# A minibinder against a polymerase beta nucleotidyltransferase domain protein

## The starting design

The target is a polymerase beta nucleotidyltransferase domain-containing protein from Nitrosomonadales, possibly one domain of it. Every structure and binding outcome here comes from computation, not from experiment.

Target sequence: MWKAVAAWVDAEGIAPVVLYLHGSRGTDWQRAESDWDFAVLCDQPLAWTQRMSLIDGLSRALDGSTIDLADLRQCDTVFAAHLVSEGEAIYIGDEAARQRFEMLALAKYARLNEERHDILNDIRQRGTVYLATGQA

Starting binder, 70 residues: MSRLTRFIDAVLRLIRAFDLKDPEALRRAMDELEEIERGGDLDEKITKFIRRLKEWARNLLRENDDDDDA

Folding the sequences together gives this model.
């Protein structure tokens, strides 16, 4: 697995900060059907060709398995928080940069969660009134 | 100030403390995070992450003191 990452770094000249394994593949509950789910962080967003190159390398290292690869520079806040909290770092190229990313990802998630909580409470209160009789 | 807002502020201070490798700043940020955790009202992802932040801070403080995993 790290051999595939190392080969990709040599070919593309890009050192990943971290590569995560996530989803159900790394657990002992329901088995993953699509094979392997990865998420990668680099210092910049990956071009399409760089993403495909890493997918191909990981697929070959895993006996031709189907690989899903997310780019953490290009994912939403909720997904990033999920990755940081539930994913397993299987390759770490820059520990300080990884720590910084994870701290910021969770801070963004916390801010989003507080905003959504207030909005959902407001909608629930107004929605209940409207559904009851059409009264405000 | 909400506990989530306090958490965000503490994390930003912690990032700075890691950048400066300042043991006193690390301890202060971790004390704040521990107080926030003790107060409750945090979702599970944040609570798990506070535990991981403590481990990272402990490791860095160990490096400052002696760096002797030996």

The binder lays helices 1 and 3 against a mostly helical surface. On helix 1, Phe7, Ile8, Val11, Leu14, Ile15 and Phe18 cover a strip from target Ala110 to Met103. On helix 3, Lys45, Ile46, Phe49, Leu53 and Trp56 span the region from target Tyr109 past Leu106 to Gln99. Around them, binder Asp19, Lys48 and Arg52 form salt bridges with target Arg100, Glu86 and Glu102, respectively.

Each mutant is made from, and compared with, the best design so far, called the parent sequence.

## The contact faces of helices 1 and 3

Leu4→Phe + Phe7→Tyr is predicted to bind far worse. In the parent sequence, Leu4 lies against target Glu114 and Phe7 against target Ala110. The mutant cannot be placed reliably, so its contacts offer no explanation, though a tyrosine hydroxyl may be hard to accommodate beside a nonpolar alanine.

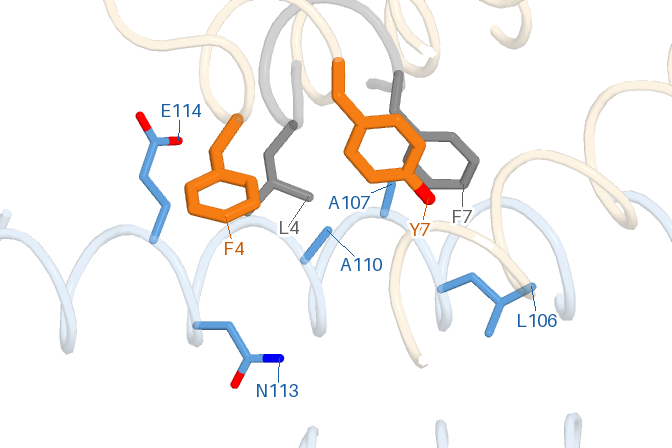
Leu4→Phe + Phe7→Tyr near target Ala110 and Glu114, with old side chains gray, new ones orange and target residues blue. Here and below, any dashes link polar atoms that lie close in one sampled model; the text counts only contacts that most of the models share.

Ile46→Glu + Trp56→Phe is predicted to weaken binding sharply, with no dependable pose. Ile46 normally packs against target Tyr109 and Ala110, and Trp56 against target Gln99 and Glu102. Burying a charge at position 46 is a plausible cost, but the mutations are not tested separately.

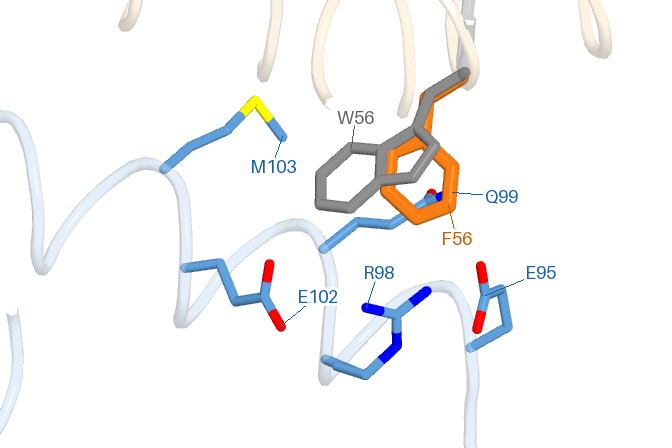
Trp56→Phe, overlaid on the parent pose, near target Gln99 and Glu102.

For Ser2→Pro + Ile15→Val + Lys45→Arg, the prediction is much weaker binding and an uncertain placement. Proline lacks the hydroxyl of Ser2, which hydrogen-bonds to target Glu114. Valine has less reach toward target Met103 and Leu104, and arginine puts a broader charged group beside target His82 and Tyr109. Any of these could contribute.

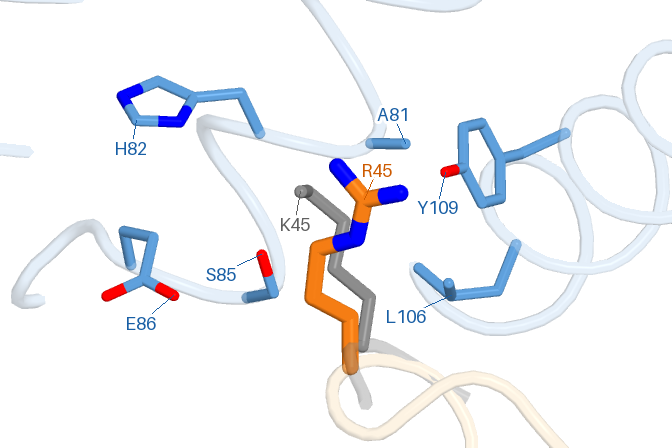
Lys45→Arg, overlaid on the parent pose, near target His82, Ser85 and Tyr109.

## Around target Tyr109 and Glu114

Phe7→Leu + Lys45→Ile is predicted to bind better. Leu7 contacts target Leu106 instead of Ala110. Ile45 keeps the lysine's contacts with target His82 and Tyr109 and trades Ser85 for Ala81. Binder Val11 and Ile46 also reach target Leu106, suggesting a closer fit around this nonpolar residue. Both mutations are carried forward.

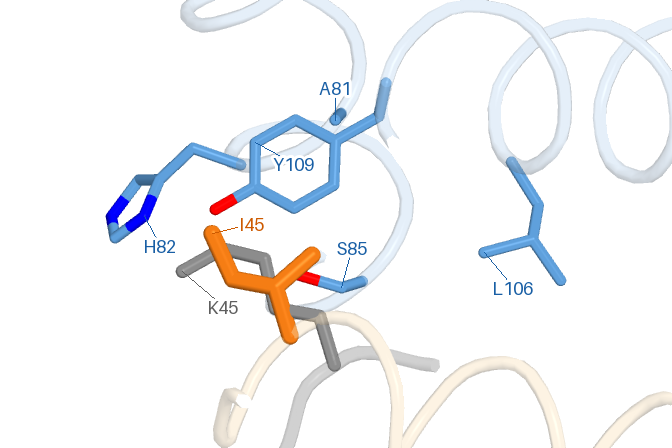
Lys45→Ile among target Ala81, His82, Ser85 and Tyr109.

Leu4→Tyr + Lys48→Arg is predicted to strengthen binding. Tyr4 retains the leucine's packing on target Asn113 and Glu114 and adds Ala110. Arg48 preserves the salt bridge to target Glu86 while also resting on Ser85. Each larger side chain covers more surface, which may explain the gain, and both enter the parent sequence.

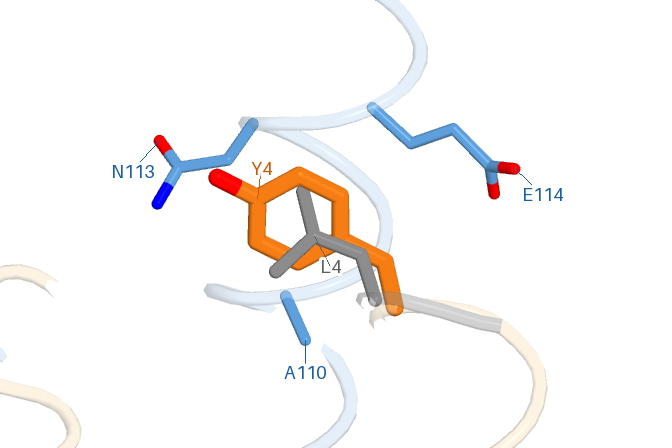
Leu4→Tyr beside target Ala110, Asn113 and Glu114.

## The surfaces facing binder positions 8 and 49

Ile8→Ala + Phe49→Leu is predicted to bind worse. Ala8 keeps target Arg111 but loses Ala107 and Ala110. Leu49 holds target Val84, Ser85 and Leu106 but gives up Ala81, Glu102 and Ala105. Reduced packing on both helices may be the cost in this combination, despite new contacts from binder Val11 and Leu12 to target Ala107.

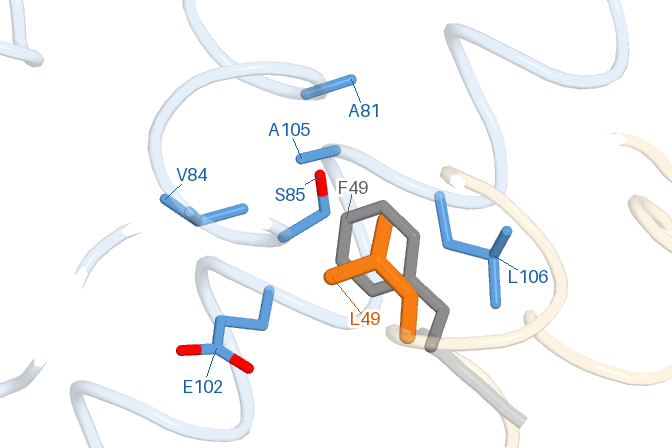
Phe49→Leu near target Ala81, Val84, Glu102 and Leu106.

Ile8→Trp + Arg48→His is predicted to weaken binding greatly, and no credible pose emerges. Tryptophan may be too large for the space Ile8 fills against target Ala107, Ala110 and Arg111. Histidine, shorter and mostly neutral, is also unlikely to replace the salt bridge to target Glu86.

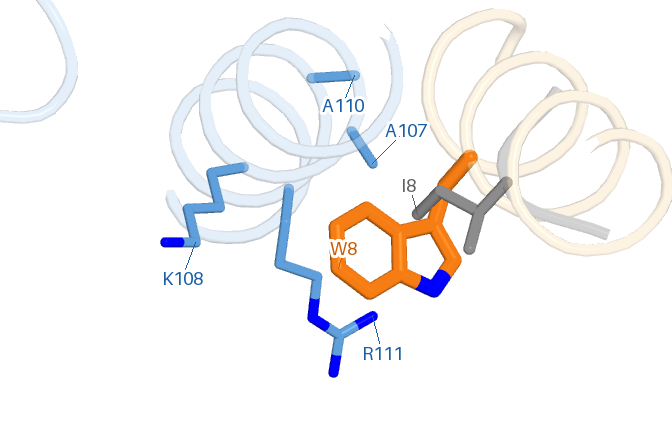
Ile8→Trp near target Ala107, Ala110 and Arg111.

Phe18→Leu + Phe49→Asn + Leu53→Tyr is predicted to bind much worse, again with the placement unresolved. Phe18 and Leu53 both rest on target Met103 in the parent sequence, while Phe49 lies against target Val84 and Leu106. A polar amide in that hydrophobic setting is one likely liability.

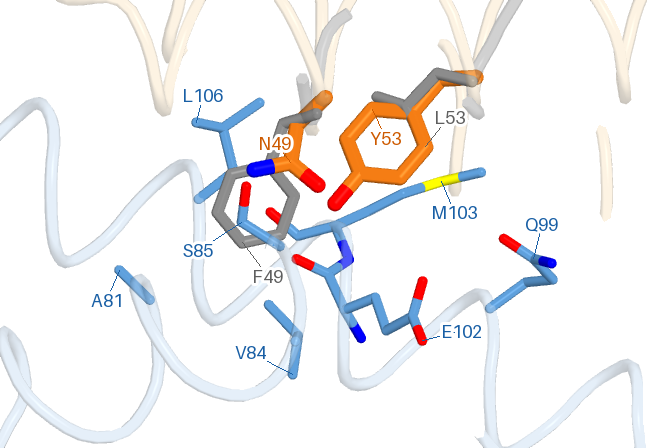
Phe49→Asn + Leu53→Tyr near target Val84, Met103 and Leu106.

With Thr5→Tyr + Phe49→Tyr + Trp56→Asn, predicted binding is far weaker. Tyr5 exchanges a hydrogen bond to target Glu114 for packing. Tyr49 keeps most of the phenylalanine's contacts and hydrogen-bonds to the backbone of target Glu102 and Leu106. Asn56 replaces broad packing with a hydrogen bond to target Glu102. The new bonds may not repay the cost of burying polar groups, and binder Ile46 also loses target Leu106.

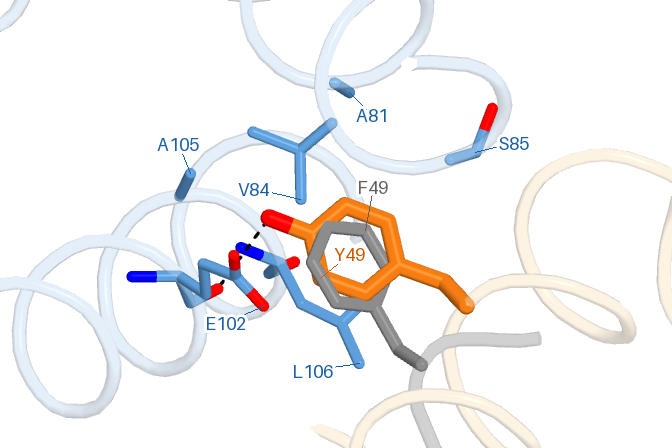
Phe49→Tyr near target Val84, Glu102, Ala105 and Leu106.

## Along target Met103 and Leu106

Phe18→Arg + Ile46→Leu is predicted to weaken binding substantially. Leu46 keeps target Leu106 and Tyr109 and adds Ala110. Arg18 leaves target Met103, hydrogen-bonds to Gln99 and the Ala96 backbone, and comes close to the positive charge of target Arg100. Repulsion and lost nonpolar cover are plausible causes, although an effect of Leu46 cannot be excluded.

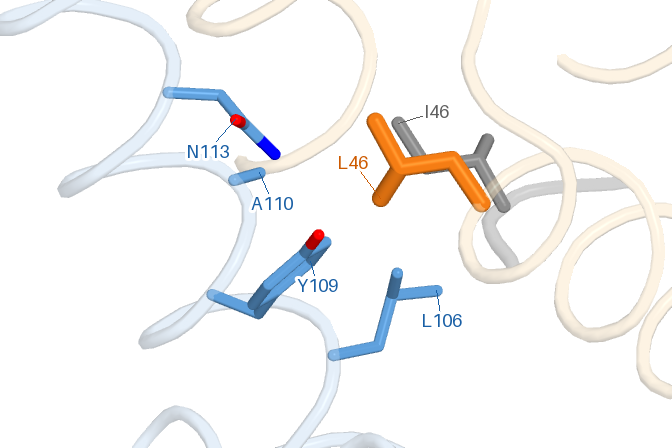
Ile46→Leu beside target Leu106, Tyr109 and Ala110.

Phe49→Leu + Leu53→Ala + Trp56→Ala is predicted to bind better. Leu49 retains target Ala81, Val84, Ser85 and Leu106 but releases Glu102 and Ala105. Ala53 still touches target Met103, and Ala56 keeps only Gln99. Meanwhile, binder Ile50 reaches target Leu106 and binder Arg52 hydrogen-bonds to the backbone of target Gly87.

The smaller side chains may let helix 3 seat more closely. Because Phe49→Leu also appears in an earlier mutant predicted to bind worse, its effect may depend on the accompanying changes. All three mutations are retained.

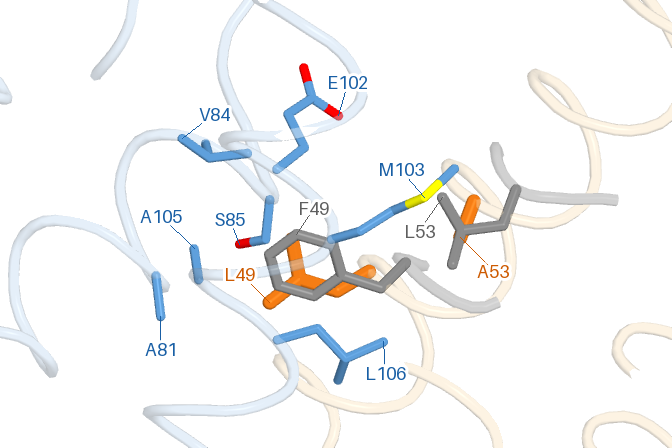
Phe49→Leu + Leu53→Ala near target Val84, Met103 and Leu106.

Ile46→Trp + Arg48→Gln is predicted to bind far worse. The pose shifts, and Trp46 contacts target Ala110 in place of Leu106 and Tyr109. Gln48 hydrogen-bonds to target Ser85 but loses the Glu86 salt bridge. Helix 1 sheds contacts too, consistent with a bulky ring displacing the binder as a charged anchor is removed.

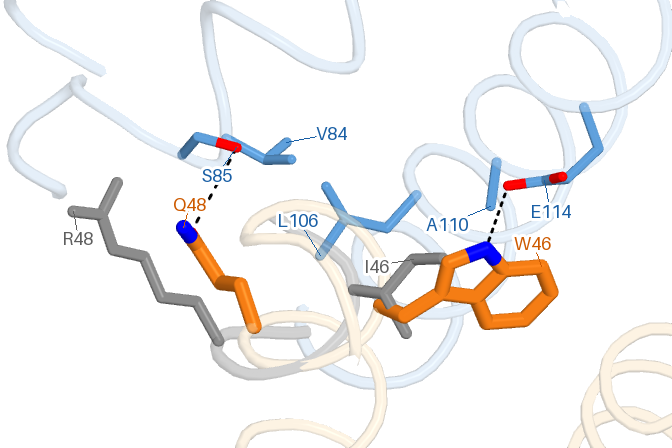
Ile46→Trp + Arg48→Gln, with the old binder overlaid on the new pose, near target Ser85, Leu106 and Ala110.

## The interface rim

Thr5→Gly + Ile8→Ala + Leu12→Glu leaves predicted binding about the same. Gly5 loses the hydrogen bond to target Glu114, while Ala8 retains contact with target Ala110 and Arg111. Glu12, at a position with no consistent contact before, forms a salt bridge to target Arg111, as does binder Asp9. Gains may offset losses, and the parent sequence stays.

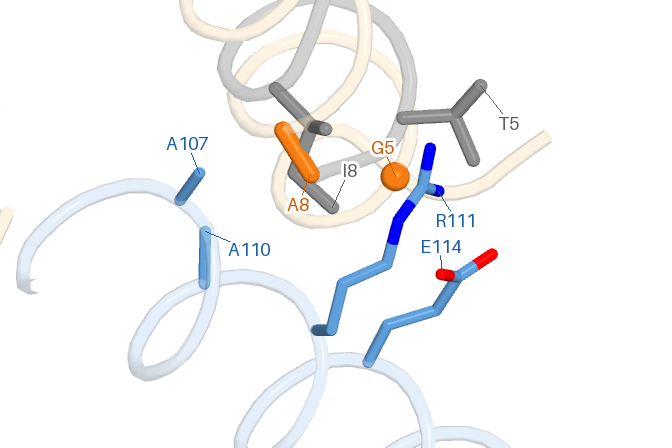
Ile8→Ala + Thr5→Gly near target Ala110, Arg111 and Glu114.

Asp43→Phe + Ala56→Pro is predicted to weaken binding markedly. Phe43 packs on target Asn113, abandoning the aspartate's hydrogen bond and packing with Tyr109. Pro56 still touches target Gln99, but proline tends to distort helices. That could explain why binder Ile46 and Ala53 lose target Leu106 and Met103.

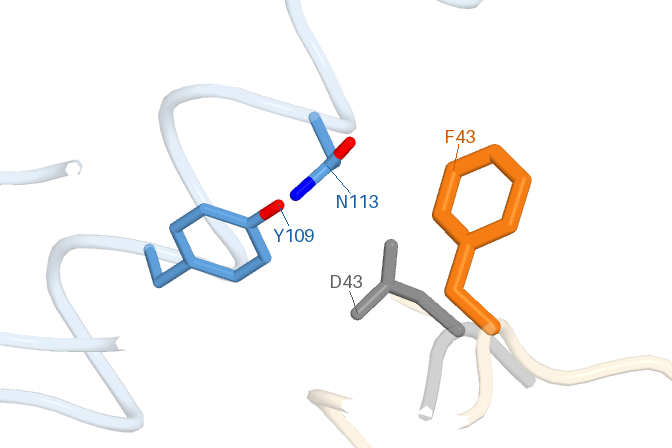
Asp43→Phe near target Tyr109 and Asn113.

Thr5→Gly + Glu55→Asn is predicted to bind about as well as the parent sequence and is not adopted. Gly5 only grazes target Glu114, and position 55 has no persistent contact in either form. The Thr5 hydrogen bond therefore appears dispensable.

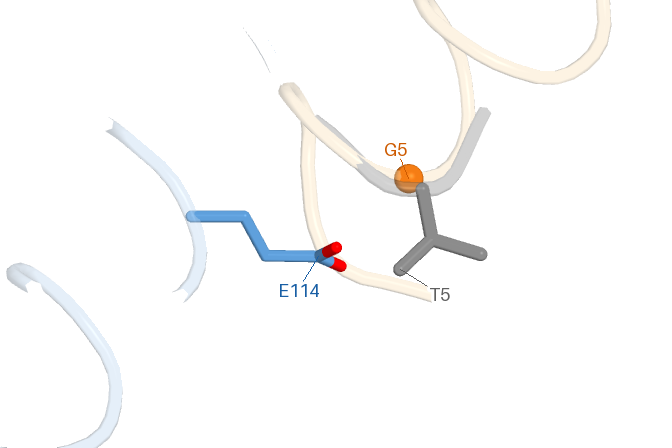
Thr5→Gly beside target Glu114.

Thr5→Tyr + Leu14→Gln + Ile45→His is predicted to bind worse. Tyr5 packs on target Glu114 without the hydrogen bond, and Gln14 puts a polar group against target Met103. His45 loses target Ala81 and Tyr109, keeps His82, touches Glu86 and hydrogen-bonds to Ser85. Poorer nonpolar matching at positions 14 and 45 may be responsible.

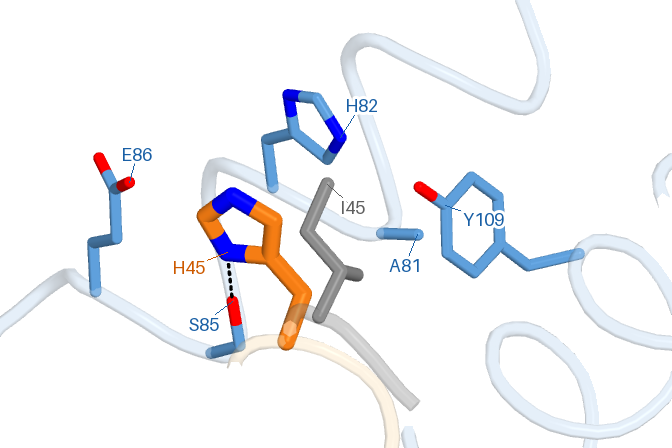
Ile45→His among target Ala81, His82, Ser85, Glu86 and Tyr109.

For Phe18→Trp + Ile45→Thr, predicted binding is essentially unchanged, so the parent sequence remains. Trp18 keeps target Gln99 and Met103 and adds packing and a backbone hydrogen bond at Ala96. Thr45, branched like isoleucine, preserves target Ala81, His82 and Tyr109 and hydrogen-bonds to His82. Preserved packing may matter more than the added bonds.

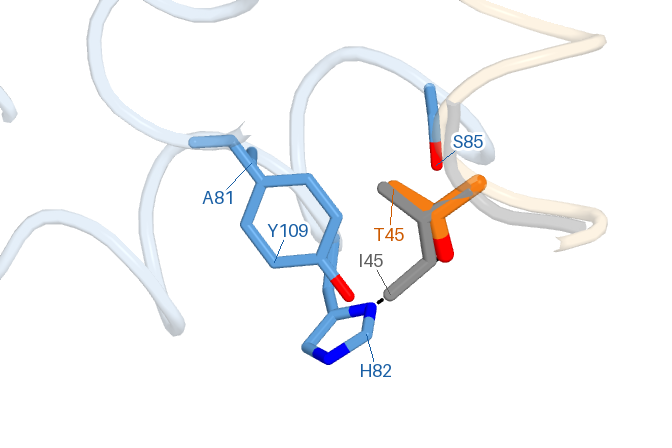
Ile45→Thr among target Ala81, His82 and Tyr109.

Ser2→Asn + Asn59→Gln makes little difference to predicted binding and is not carried forward. Asn2 hydrogen-bonds to target Asp118 instead of Glu114, and Gln59 gains a hydrogen bond to target Gln99. Such peripheral bonds probably add little because water competes for them, and binder Val11 and Ala53 also lose target Met103.

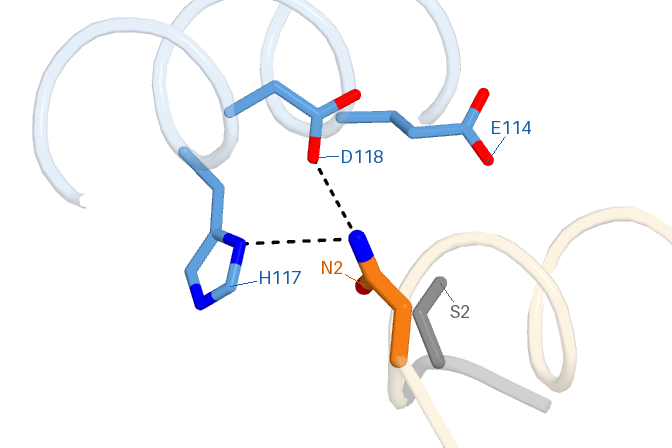
Ser2→Asn near target Glu114, His117 and Asp118.

## The complete interface

The best design carries Leu4→Tyr + Phe7→Leu + Lys45→Ile + Lys48→Arg + Phe49→Leu + Leu53→Ala + Trp56→Ala. It is predicted to bind far better than the starting design, and its interface is modelled with confidence.

Final binder: MSRYTRLIDAVLRLIRAFDLKDPEALRRAMDELEEIERGGDLDEIITRLIRRAKEAARNLLRENDDDDDA

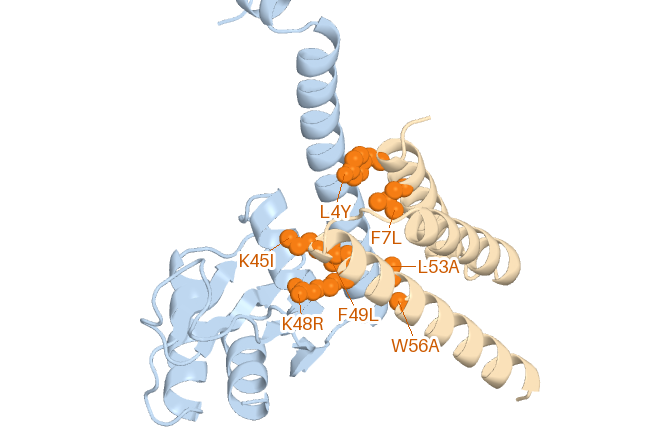
The final complex, with the target pale blue, the binder pale orange and side chains that differ from the start as orange spheres.

## What this target wants from a binder

The predictions favor close nonpolar cover of target Met103, Leu106, Tyr109 and Ala110. Medium aliphatic side chains at binder positions 7, 8, 11, 14, 15, 46, 49 and 50 provide it, with an aromatic at 18. Leucine at 49 is favored together with alanines at 53 and 56, and a branched residue, isoleucine or threonine, suits 45.

At the edges, the predictions favor binder Tyr4 against target Asn113 and Glu114, and Arg48 paired with target Glu86. The best design also keeps binder Asp19, Asp43 and Arg52 against target Arg100, Tyr109 and Glu102, respectively. Binder positions 2, 5, 55 and 59 tolerate some changes without predicted gain.

The predictions disfavor mutants with tryptophan at 8 or 46, polar groups at 14, 46 or 49, positive charge near target Arg100, proline in helix 3, or no salt bridge to target Glu86. Every mutant combines mutations, so these preferences for individual positions remain inferences.